The target is a predicted transcriptional regulator from Bacillales, possibly one domain of a longer protein. The binder is an antibody Fv, with residues numbered sequentially along VH and VL as shown.

Target sequence: MKILVKDLKQLNRLLVLNGYSKRSFGLVLDVSATTMSQICNGKRNPSPKVAKLICDELAVSFDDVFEVVTK

Starting binder: VH: QVQLVQSGAEVKKPGASVKVSCKASGYTSTNYLMHWVRQAPGQGLEWMGEIYLENDETNYNEKFNTRVTMTRDTSTSTVYMELSSLRSEDTAVYYCVLIRIPGRREPSFYWGQGTTVTVSS VL: DIQLTQSPSFLSASVGDRVTITCSASTSLKHLEWYQQKPGKAPKLLIYTISNLASGVPSRFSGSGSGTEFTLTISSLQPEDFATYYCHQSLIPPSTFGQGTKLEIK

Predicted starting complex, target first:
């Protein structure tokens, strides 16, 4: 099971819309700046926990930002 | 404390272009979107597009995406919206809006004073 | 694109009336704003995130709804409430507004 960001441009837009940099967003979620940067540029798939933290903080549904791929 | 000051009113002929400026001051961080919204006389609000102040990335309303261009001059903290191939229906007040809409906190909206653009033959 | 449809488009009411304006979205939304706009002025935020009252807005204004259906309510209409009201979403580009509801005071 993998969790993919549907649209990296939209994720980055949501961070800006919420007033976050990648670093400040990581601080709020207690996620390292490296991990957050890798998620936001598509180099890392978030864990289910991190995906939930992202959606909760941005007040969006999972399907607005992420999709699940079974392989 | 955040202030947006737009350029003055413009009168244009059909087929011309207009470039409206929006100078932003009083903010300490570039984590904002700047929207451009227009309103024709007696009509509703229409989103034209946005520019990210952090990296100059843009999203345009497809109605305008071939005619609208948004750029930024970081040295003067000024954003420009250019609308080309003007038509009479482009007559409107054009607003720049500095925006944050946090999921968990109150949004920040800072509106420019508006720029009237009149397109007449 | 997310469509926002307001009802009614025009409303005439008396001071003291309870007024309700609805906004129907083409998809489920978790974020929706309500704005008040008076002639010649930029819109003013009334309600954010569906139901939260913005700072400095009188408590007679309230928002409610979920899914695709949302309402703005003025519990006791005042003369200064003569304006046009818009619902708005900016979560998914293109950012969209409802067509507006013009409220006139009898």
């Amino acid at each position: 099971m993998k969790i993919l960001v549907k649209d990296l441009k939209q994720l980055n837009r949501l961070l800006v819309l919420n007033g976050y940099s990648k670093r400040s967003f990581g601080l709020v979620l207690d996620v390292s700046a490296t991990t957050m940067s890798q998620i936001c540029n598509g180099k890392r798939n978030p864990s289910p926990k991190v995906a939930k933290l992202i959606c909760d903080e941005l007040a969006v549904s999972f399907d607005d930002v992420f999709e699940v791929v079974t392989k | 404390q955040v202030q947006l000051v737009q350029s003055g009113a413009e009168v244009k002929k059909p087929g011309a272009s207009v470039k409206v400026s929006c100078k932003a001051s009083g903010y300490t961080s570039t984590n904002y979107l700047m929207h451009w919204v227009r309103q024709a006389p007696g009509q509703g609000l229409e989103w034209m597009g946005e520019i990210y102040l952090e990296n100059d990335e843009t999203n345009y309303n497809e109605k305008f995406n071939t005619r609208v261009t948004m750029t930024r001059d970081t040295s003067t903290s000024t954003v420009y919206m250019e609308l080309s191939s003007l038509r009479s229906e482009d007559t409107a007040v054009y607003y720049c809006v500095l925006i944050r809409i946090p999921g968990r906190r109150e949004p920040s909206f800072y509106w420019g004073q508006g720029t009237t653009v009149t397109v007449s033959s | 694109d997310i469509q926002l449809t307001q009802s009614p488009s025009f409303l005439s009411a008396s001071v003291g009336d309870r007024v309700t304006i609805t906004c129907s979205a083409s998809t489920s939304l978790k974020h929706l704003e309500w704005y008040q706009q008076k002639p010649g002025k930029a819109p003013k935020l009334l309600i954010y995130t569906i139901s939260n009252l913005a700072s400095g807005v009188p408590s007679r204004f309230s928002g409610s709804g979920s899914g695709t259906e949302f309402t703005l309510t003025i519990s006791s209409l005042q003369p200064e409430d003569f304006a046009t009201y818009y619902c708005h979403q900016s979560l998914i580009p293109p950012s969209t507004f409802g067509q507006g509801t013009k409220l006139e005071i009898k």

Every structure and outcome below is a structure prediction model's opinion of the interface; nothing was measured at the bench.

## Trial 1: VH L33V and VL S90N

In the starting template, VH L33, in CDR-H1, lay against the target's R13, V16 and L17. VL S90, in CDR-L3, made a backbone hydrogen bond to R13. Binding was evaluated for the L33V and S90N pair, which was predicted to hurt it badly, so the template stood. The model found no clear placement for the variant, and no new contacts can be read. Valine is smaller than leucine and may have filled less of the space beside V16 and L17, though S90N could equally be at fault.

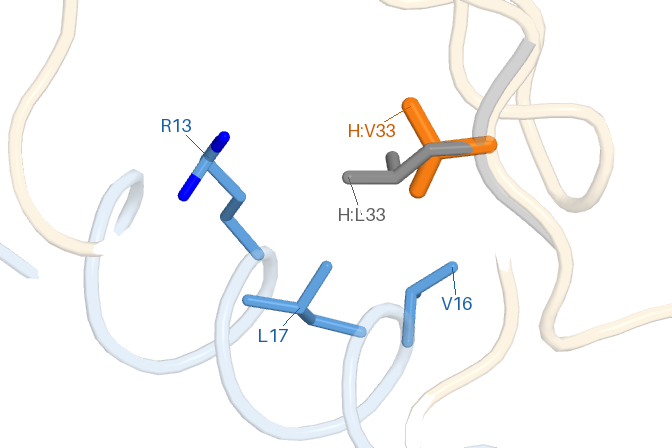
VH L33V, with the variant laid onto the earlier design's pose: old side chain gray, new one orange, and the target's R13, V16 and L17 blue. Here and below, any dashes link polar atoms that lie close in one sampled model; the text goes by what most predictions agree on, which may be fewer bonds.

## Trial 2: VH I101M and VH G103R

Both residues sit in CDR-H3. I101 shared a backbone-to-backbone hydrogen bond with the target's L17 and rested its side chain there, while the backbone of G103 bonded to N18. By the model's reckoning, the double variant was a weaker binder than the template, which was kept. M101 preserved both contacts with L17. R103 kept the bond to N18, and its side chain also reached the backbone of D56 and touched E57 and A59. In exchange, VH R104 lost its hydrogen bond to D56, and VH R105 its bond to N18. The long new arginine may have displaced its neighbors.

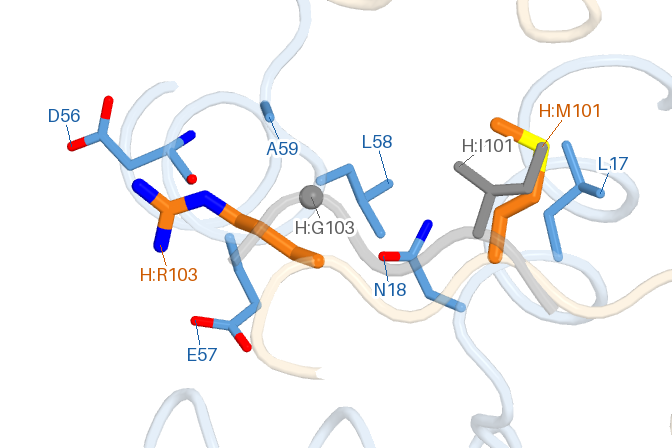
VH G103R and I101M, shown with the target's L17, N18, D56, E57, L58 and A59.

## Trial 3: VH T58K and VL S28D

T58, in CDR-H2, made a backbone hydrogen bond to the target's K9. VL S28, in CDR-L1, had no steady contact with the target. Carrying T58K and S28D, the binder was predicted to bind better than the template, and both mutations were carried forward. K58 made the same backbone bond as T58, and D28 still had no steady partner. The contacts do not explain the gain, and the trial cannot say which mutation produced it.

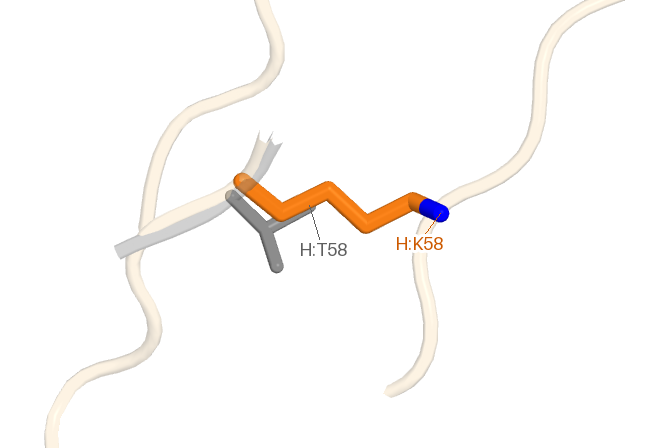
VH T58K, with no target residue close enough to be drawn.

## Trial 4: VH N31V and VL L91V

N31, in CDR-H1, touched the target's G19, Y20 and S21. VL L91, in CDR-L3, made backbone hydrogen bonds to Q10 and R13, and its side chain rested on L14 and V60. Binding was evaluated for N31V with L91V, which was predicted to help, and both mutations joined the template. V31 now met V16 as well as G19 and Y20. V91 kept its backbone bonds but gave up L14 and V60, and VH K58 lost its bond to K9. The new hydrophobic contact between V31 and V16 may have contributed, though the two mutations were not separated.

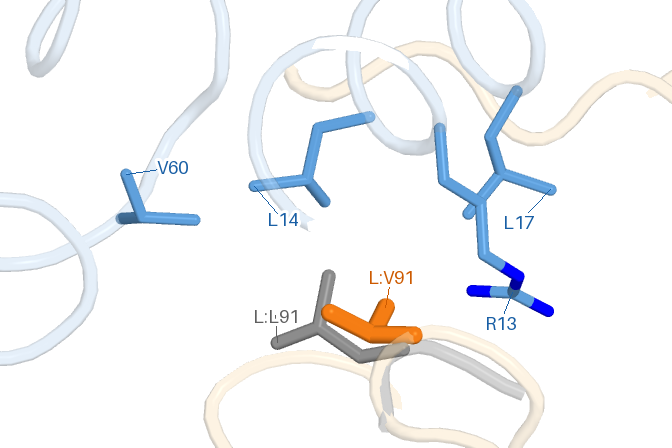
VL L91V, shown with the target's R13, L14, L17 and V60.

## Trial 5: VH G103H and VL P93F

VH G103 held the target's N18 through a backbone hydrogen bond, and VL P93, in CDR-L3, lay against R13. By the model's reckoning, the G103H and P93F variant was a far weaker binder than the template, which did not change. H103 kept the bond to N18 and touched A59, and F93 still met R13. Elsewhere, VH L33 lost R13, VH R104 lost its bond to the backbone of D56, and VL H31 lost its bond to the backbone of A59. Histidine is much larger than glycine and may have crowded this part of the loop.

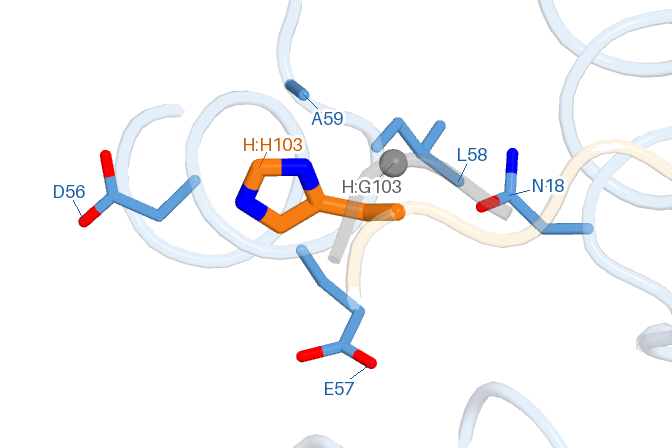
VH G103H, shown with the target's N18, D56, E57, L58 and A59.

## Trial 6: VH Y32R, VH G103F and VL P93S

VH Y32, in CDR-H1, made only slight contact with the target's V16. G103 again held N18 through its backbone, and VL P93 covered R13. Carrying Y32R, G103F and P93S, the binder was predicted to bind far worse than the template, which was retained. The model gave no trustworthy placement, so the new side chains cannot be assigned partners. The bulk of phenylalanine in place of glycine may have been hard to accommodate, but three mutations came together and none can be singled out.

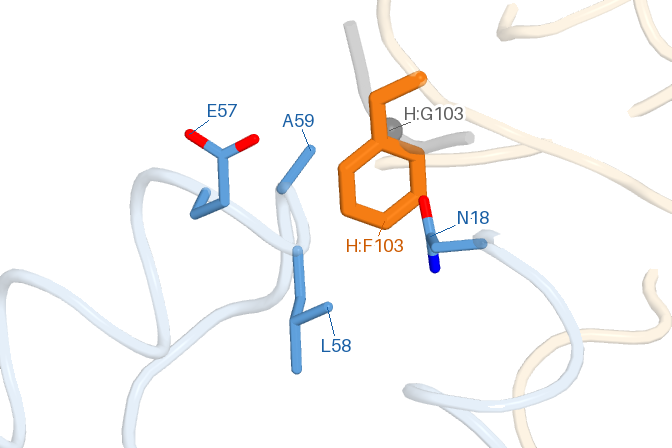
VH G103F, shown with the target's N18, E57, L58 and A59.

## Trial 7: VH P102I and VL L29K

P102, in CDR-H3, grazed the target's L17 and N18, while VL L29, in CDR-L1, had no steady contact. Binding was evaluated for P102I with L29K, and the prediction was a large loss, leaving the template as it was. Again the model reached no dependable placement. Isoleucine lacks proline's rigid ring, so the loop may have changed shape, but the result does not separate that possibility from an effect of K29.

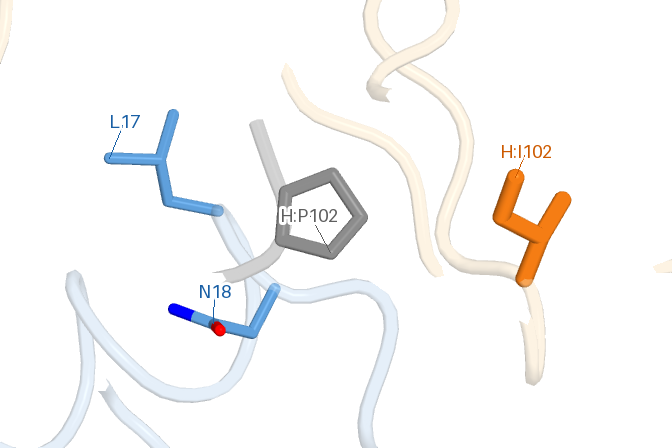
VH P102I, with the variant laid onto the earlier design's pose, beside the target's L17 and N18.

## Trial 8: VH V31N, VH K58T and VL P93F

Two of these mutations restored starting residues. V31 touched the target's V16, G19 and Y20, K58 made slight contact with K9, and VL P93 lay on R13. By the model's reckoning, the triple variant was a much weaker binder than the template, so none of it was adopted. The side chain of N31 bonded to the backbone of G19, T58 had no steady contact, and F93 stayed on R13. VL I92 also came to rest against D64. These contacts do not account for so large a predicted drop.

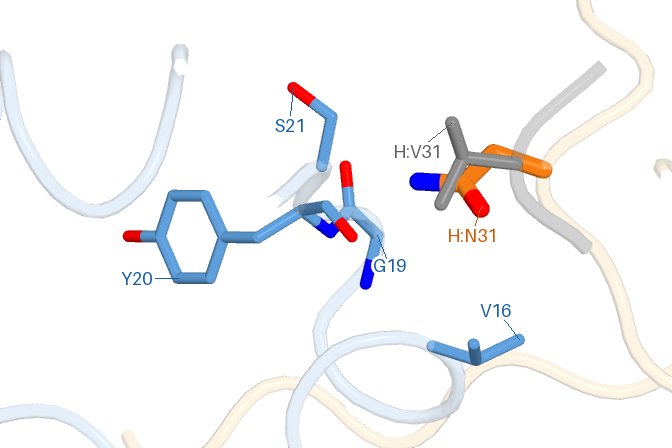
VH V31N, shown with the target's V16, G19, Y20 and S21.

## Trial 9: VH V31N, VL L29K and VL P93F

The template's V31 still touched the target's V16, G19 and Y20, VL L29 had no steady partner, and VL P93 met only R13. Carrying these three mutations, the binder was predicted to bind far better than the template, and all three were carried forward. The binder shifted on the target. K29 formed a salt bridge with D64, and F93 spread over K9, Q10 and R13 while its backbone bonded to Q10. N31 was left with slight contacts to L17 and G19. VH Y52 reached L17, and VH R104 gained a backbone bond to N18 and contact with E57. VH L33 gave up R13 and V16, and VH E50 lay less closely on R13. The pairing of opposite charges at K29 and D64 probably helped, though no variant isolated it.

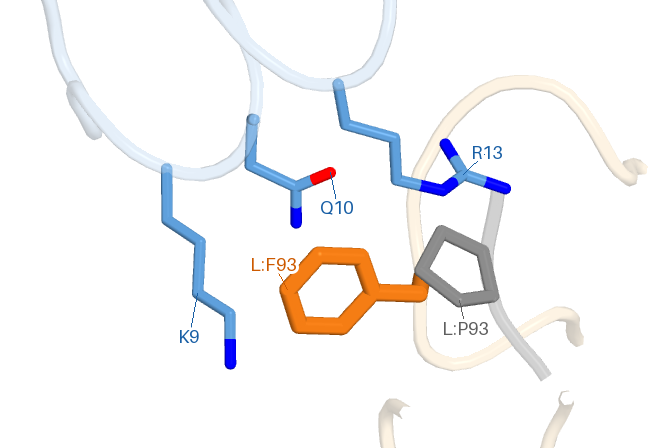
VL P93F, shown with the target's K9, Q10 and R13.

## Trial 10: VH L33F, VH P102I and VH G103H

In the shifted template, L33 touched the target's L17, P102 had no steady contact, and G103 lightly met N18, L58 and A59. Binding was evaluated for the three mutations together, which were predicted to make about no difference, and the template was kept. F33 covered R13, V16 and L17, I102 touched N18, and H103 bonded to N18 through its backbone and met A59. However, VH Y52 and VH I101 lost their contacts with L17, and VH R104 lost its backbone bond to N18. The larger phenylalanine may have offset losses elsewhere.

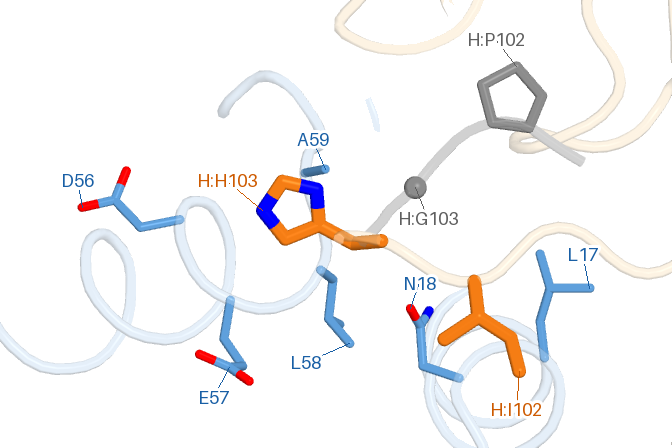
VH G103H and P102I, shown with the target's L17, N18, D56, E57, L58 and A59.

## Trial 11: VH K58T and VH G103H

K58 made slight contact with the target's K9, and G103 lightly touched N18, L58 and A59. By the model's reckoning, the K58T and G103H variant was a far weaker binder than the template, which stayed in place. T58 made a backbone bond to K9, while H103 turned to Y20, touching it and forming a hydrogen bond. VH Y52 lost L17, and VH R104 lost both N18 and E57. Separation of the oppositely charged R104 and E57 may have cost something, but cannot be shown to be the cause.

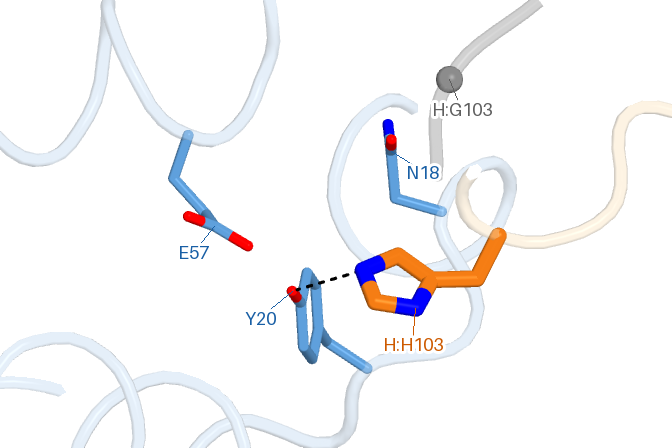
VH G103H, with the old binder laid onto the new pose, beside the target's N18, Y20 and E57.

## Trial 12: VL K30E, VL I92D and VL F93G

VL K30, in CDR-L1, rested on the target's V60 and S61. VL I92, in CDR-L3, lay on Q10 and D64, and F93 covered K9, Q10 and R13. Carrying K30E, I92D and F93G, the binder was predicted to bind far worse than the template, which was kept. E30 made only slight contact with A59 and S61. D92 sat near D64, and G93 kept just a backbone bond to R13. The pose shifted, and VH Y52 and R104 lost their contacts with L17, N18 and E57. Repulsion between D92 and D64 is a likely contributor, alongside the loss of the aromatic ring at 93.

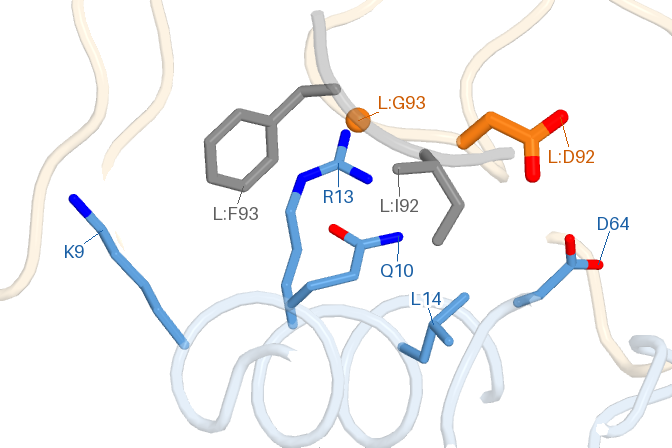
VL F93G and I92D, shown with the target's K9, Q10, R13, L14 and D64.

## Trial 13: VH L33F and VH K58T

L33 touched the target's L17, and K58 made slight contact with K9. Binding was evaluated for L33F with K58T, which was predicted to leave it about unchanged, so the template remained. F33 met V16 and L17, and T58 made a backbone bond to K9. VH Y52 and R104 lost the same contacts as in Trial 11, where the predicted loss was large, so those losses alone do not decide the outcome. The larger aromatic side chain at 33 may have compensated here.

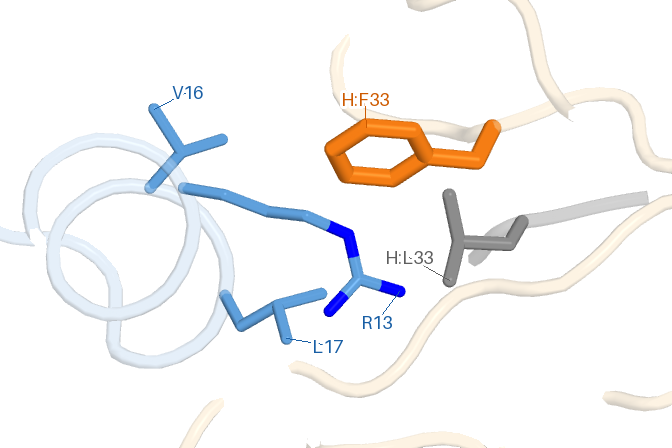
VH L33F, shown with the target's R13, V16 and L17.

## Trial 14: VH Y52W and VL I92E

Y52, in CDR-H2, lay against the target's V16 and L17, and VL I92 against Q10 and D64. By the model's reckoning, the Y52W and I92E variant was a far weaker binder than the template, which was retained. The pose shifted: W52 met N12, R13 and V16, leaving L17, while E92 sat close to D64. VH R104 lost its backbone bond to N18, and VL D28 its backbone bond to S61. Like charges at E92 and D64 offer a plausible reason, although Y52W may also have contributed.

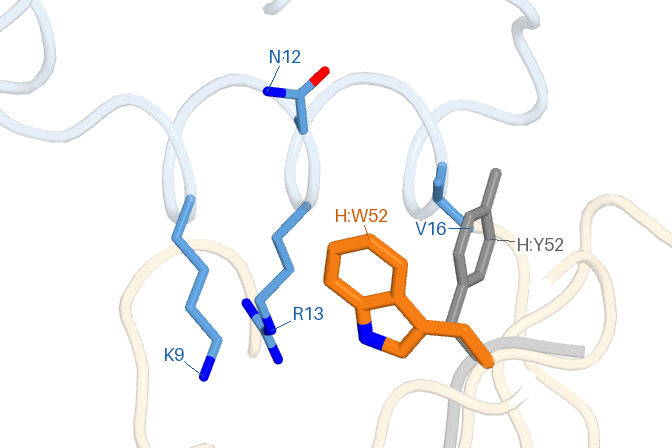
VH Y52W, with the old binder laid onto the new pose, beside the target's K9, N12, R13 and V16.

## Trial 15: VH N59F and VL I92V

N59, in CDR-H2, formed a hydrogen bond with the target's K9, and VL I92 lay on Q10 and D64. Carrying N59F and I92V, the binder was predicted to bind far worse than the template, which was unchanged. F59 touched K9 without a hydrogen bond, and V92 kept D64 but lost Q10. VH Y52 and R104 again lost L17, N18 and E57. Phenylalanine's side chain cannot replace asparagine's hydrogen bond, which may explain part of the drop.

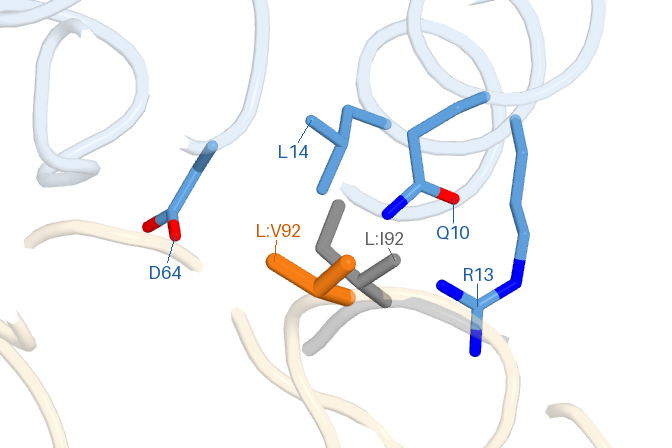
VL I92V, shown with the target's Q10, R13, L14 and D64.

## Trial 16: VH E57Q and VH N59D

E57, in CDR-H2, made slight contact with the target's K9, to which N59 was hydrogen-bonded. Binding was evaluated for E57Q with N59D, which was predicted to hurt it severely, and the template was kept. Q57 still made only slight contact, while D59 formed a salt bridge with K9. VH Y52 and R104 lost L17, N18 and E57 once more. The new salt bridge evidently did not make up for the other changes; removing the negative charge of E57 near K9 may have been one of them.

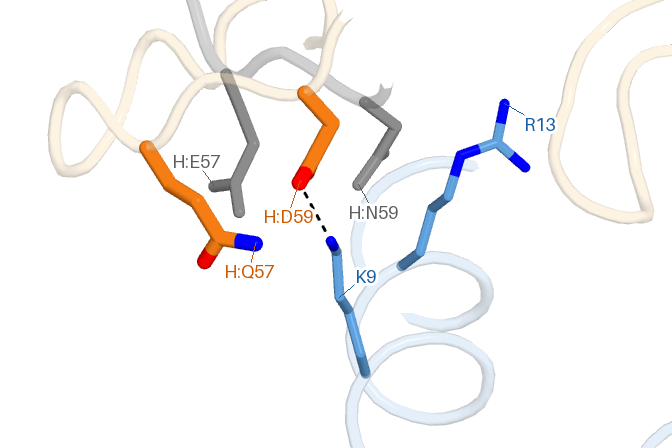
VH N59D and E57Q, shown with the target's K9 and R13.

## Trial 17: VH N59A, VH I101L and VH G103D

N59 was hydrogen-bonded to the target's K9, I101 lay on L17, and G103 lightly touched N18, L58 and A59. By the model's reckoning, the triple variant was a weaker binder than the template, which stood. A59 made only slight contact with K9, L101 stayed on L17, and D103 had no steady partner. VH R104 lost N18 and E57, and VL D28 lost its backbone bond to S61. Alanine cannot form the side-chain hydrogen bond that asparagine made, a likely part of the loss.

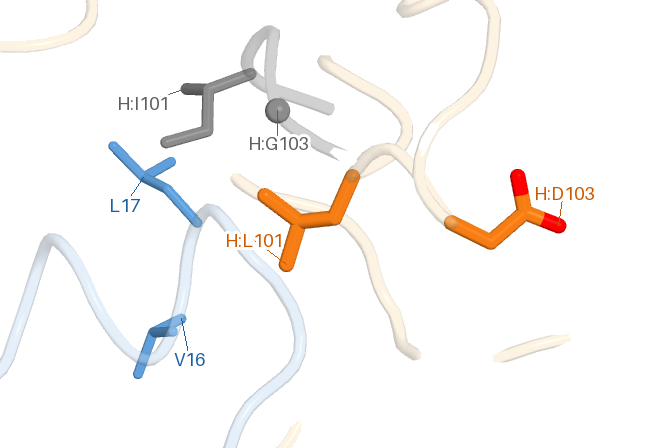
VH I101L and G103D, with the old binder laid onto the new pose, beside the target's V16 and L17.

## The overall best design

The best design was the template set in Trial 9. It differs from the start by VH T58K and by VL S28D, L29K, L91V and P93F; VH 31 is asparagine again. It was predicted to bind far better than the starting design.

Final binder: VH: QVQLVQSGAEVKKPGASVKVSCKASGYTSTNYLMHWVRQAPGQGLEWMGEIYLENDEKNYNEKFNTRVTMTRDTSTSTVYMELSSLRSEDTAVYYCVLIRIPGRREPSFYWGQGTTVTVSS VL: DIQLTQSPSFLSASVGDRVTITCSASTDKKHLEWYQQKPGKAPKLLIYTISNLASGVPSRFSGSGSGTEFTLTISSLQPEDFATYYCHQSVIFPSTFGQGTKLEIK

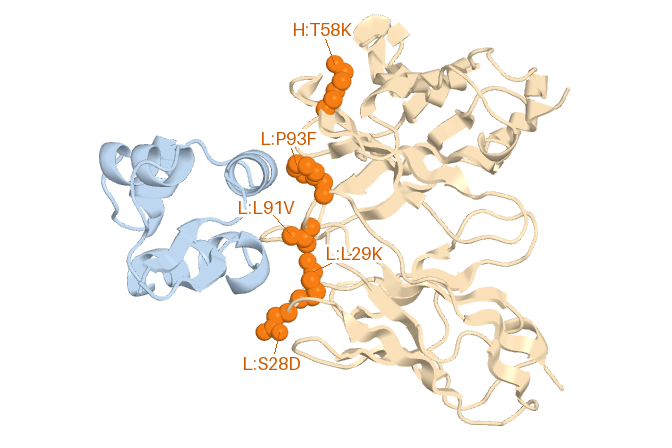
The whole final complex, with the target pale blue, the binder pale orange, and the side chains that differ from the start shown as orange spheres.

## What this target wants from a binder

The predictions favor a binder that matches the target's charges and covers its nonpolar helix surface. On VL, a lysine at 29 can pair with the target's D64, and a phenylalanine at 93 can cover K9, Q10 and R13. Both belonged to the largest predicted gain, but each also appeared in a losing combination, so neither is sufficient alone. VL 92 favors a hydrophobic side chain, with isoleucine the best tried. Aspartate or glutamate there would face D64, and even valine came with a large predicted loss.

On VH, N59 suits K9 through its hydrogen bond: phenylalanine, aspartate and alanine all accompanied weaker predictions. E50, never varied, forms a salt bridge with R13. Position 33 favors a large hydrophobic residue beside L17; phenylalanine was tolerated twice, while valine came with a large loss. I101 and Y52 also serve the surface around L17, and no replacement improved either. G103 is best left small, since no substitution there brought a gain, though histidine was tolerated once alongside L33F. K58 is less certain, because threonine was tolerated with F33 but not in two other combinations.

Most mutations were tested in company, so these are preferences rather than proofs. The safest course the predictions support is to keep these contacts together, avoid acidic side chains near D64, and avoid bulk at VH 103.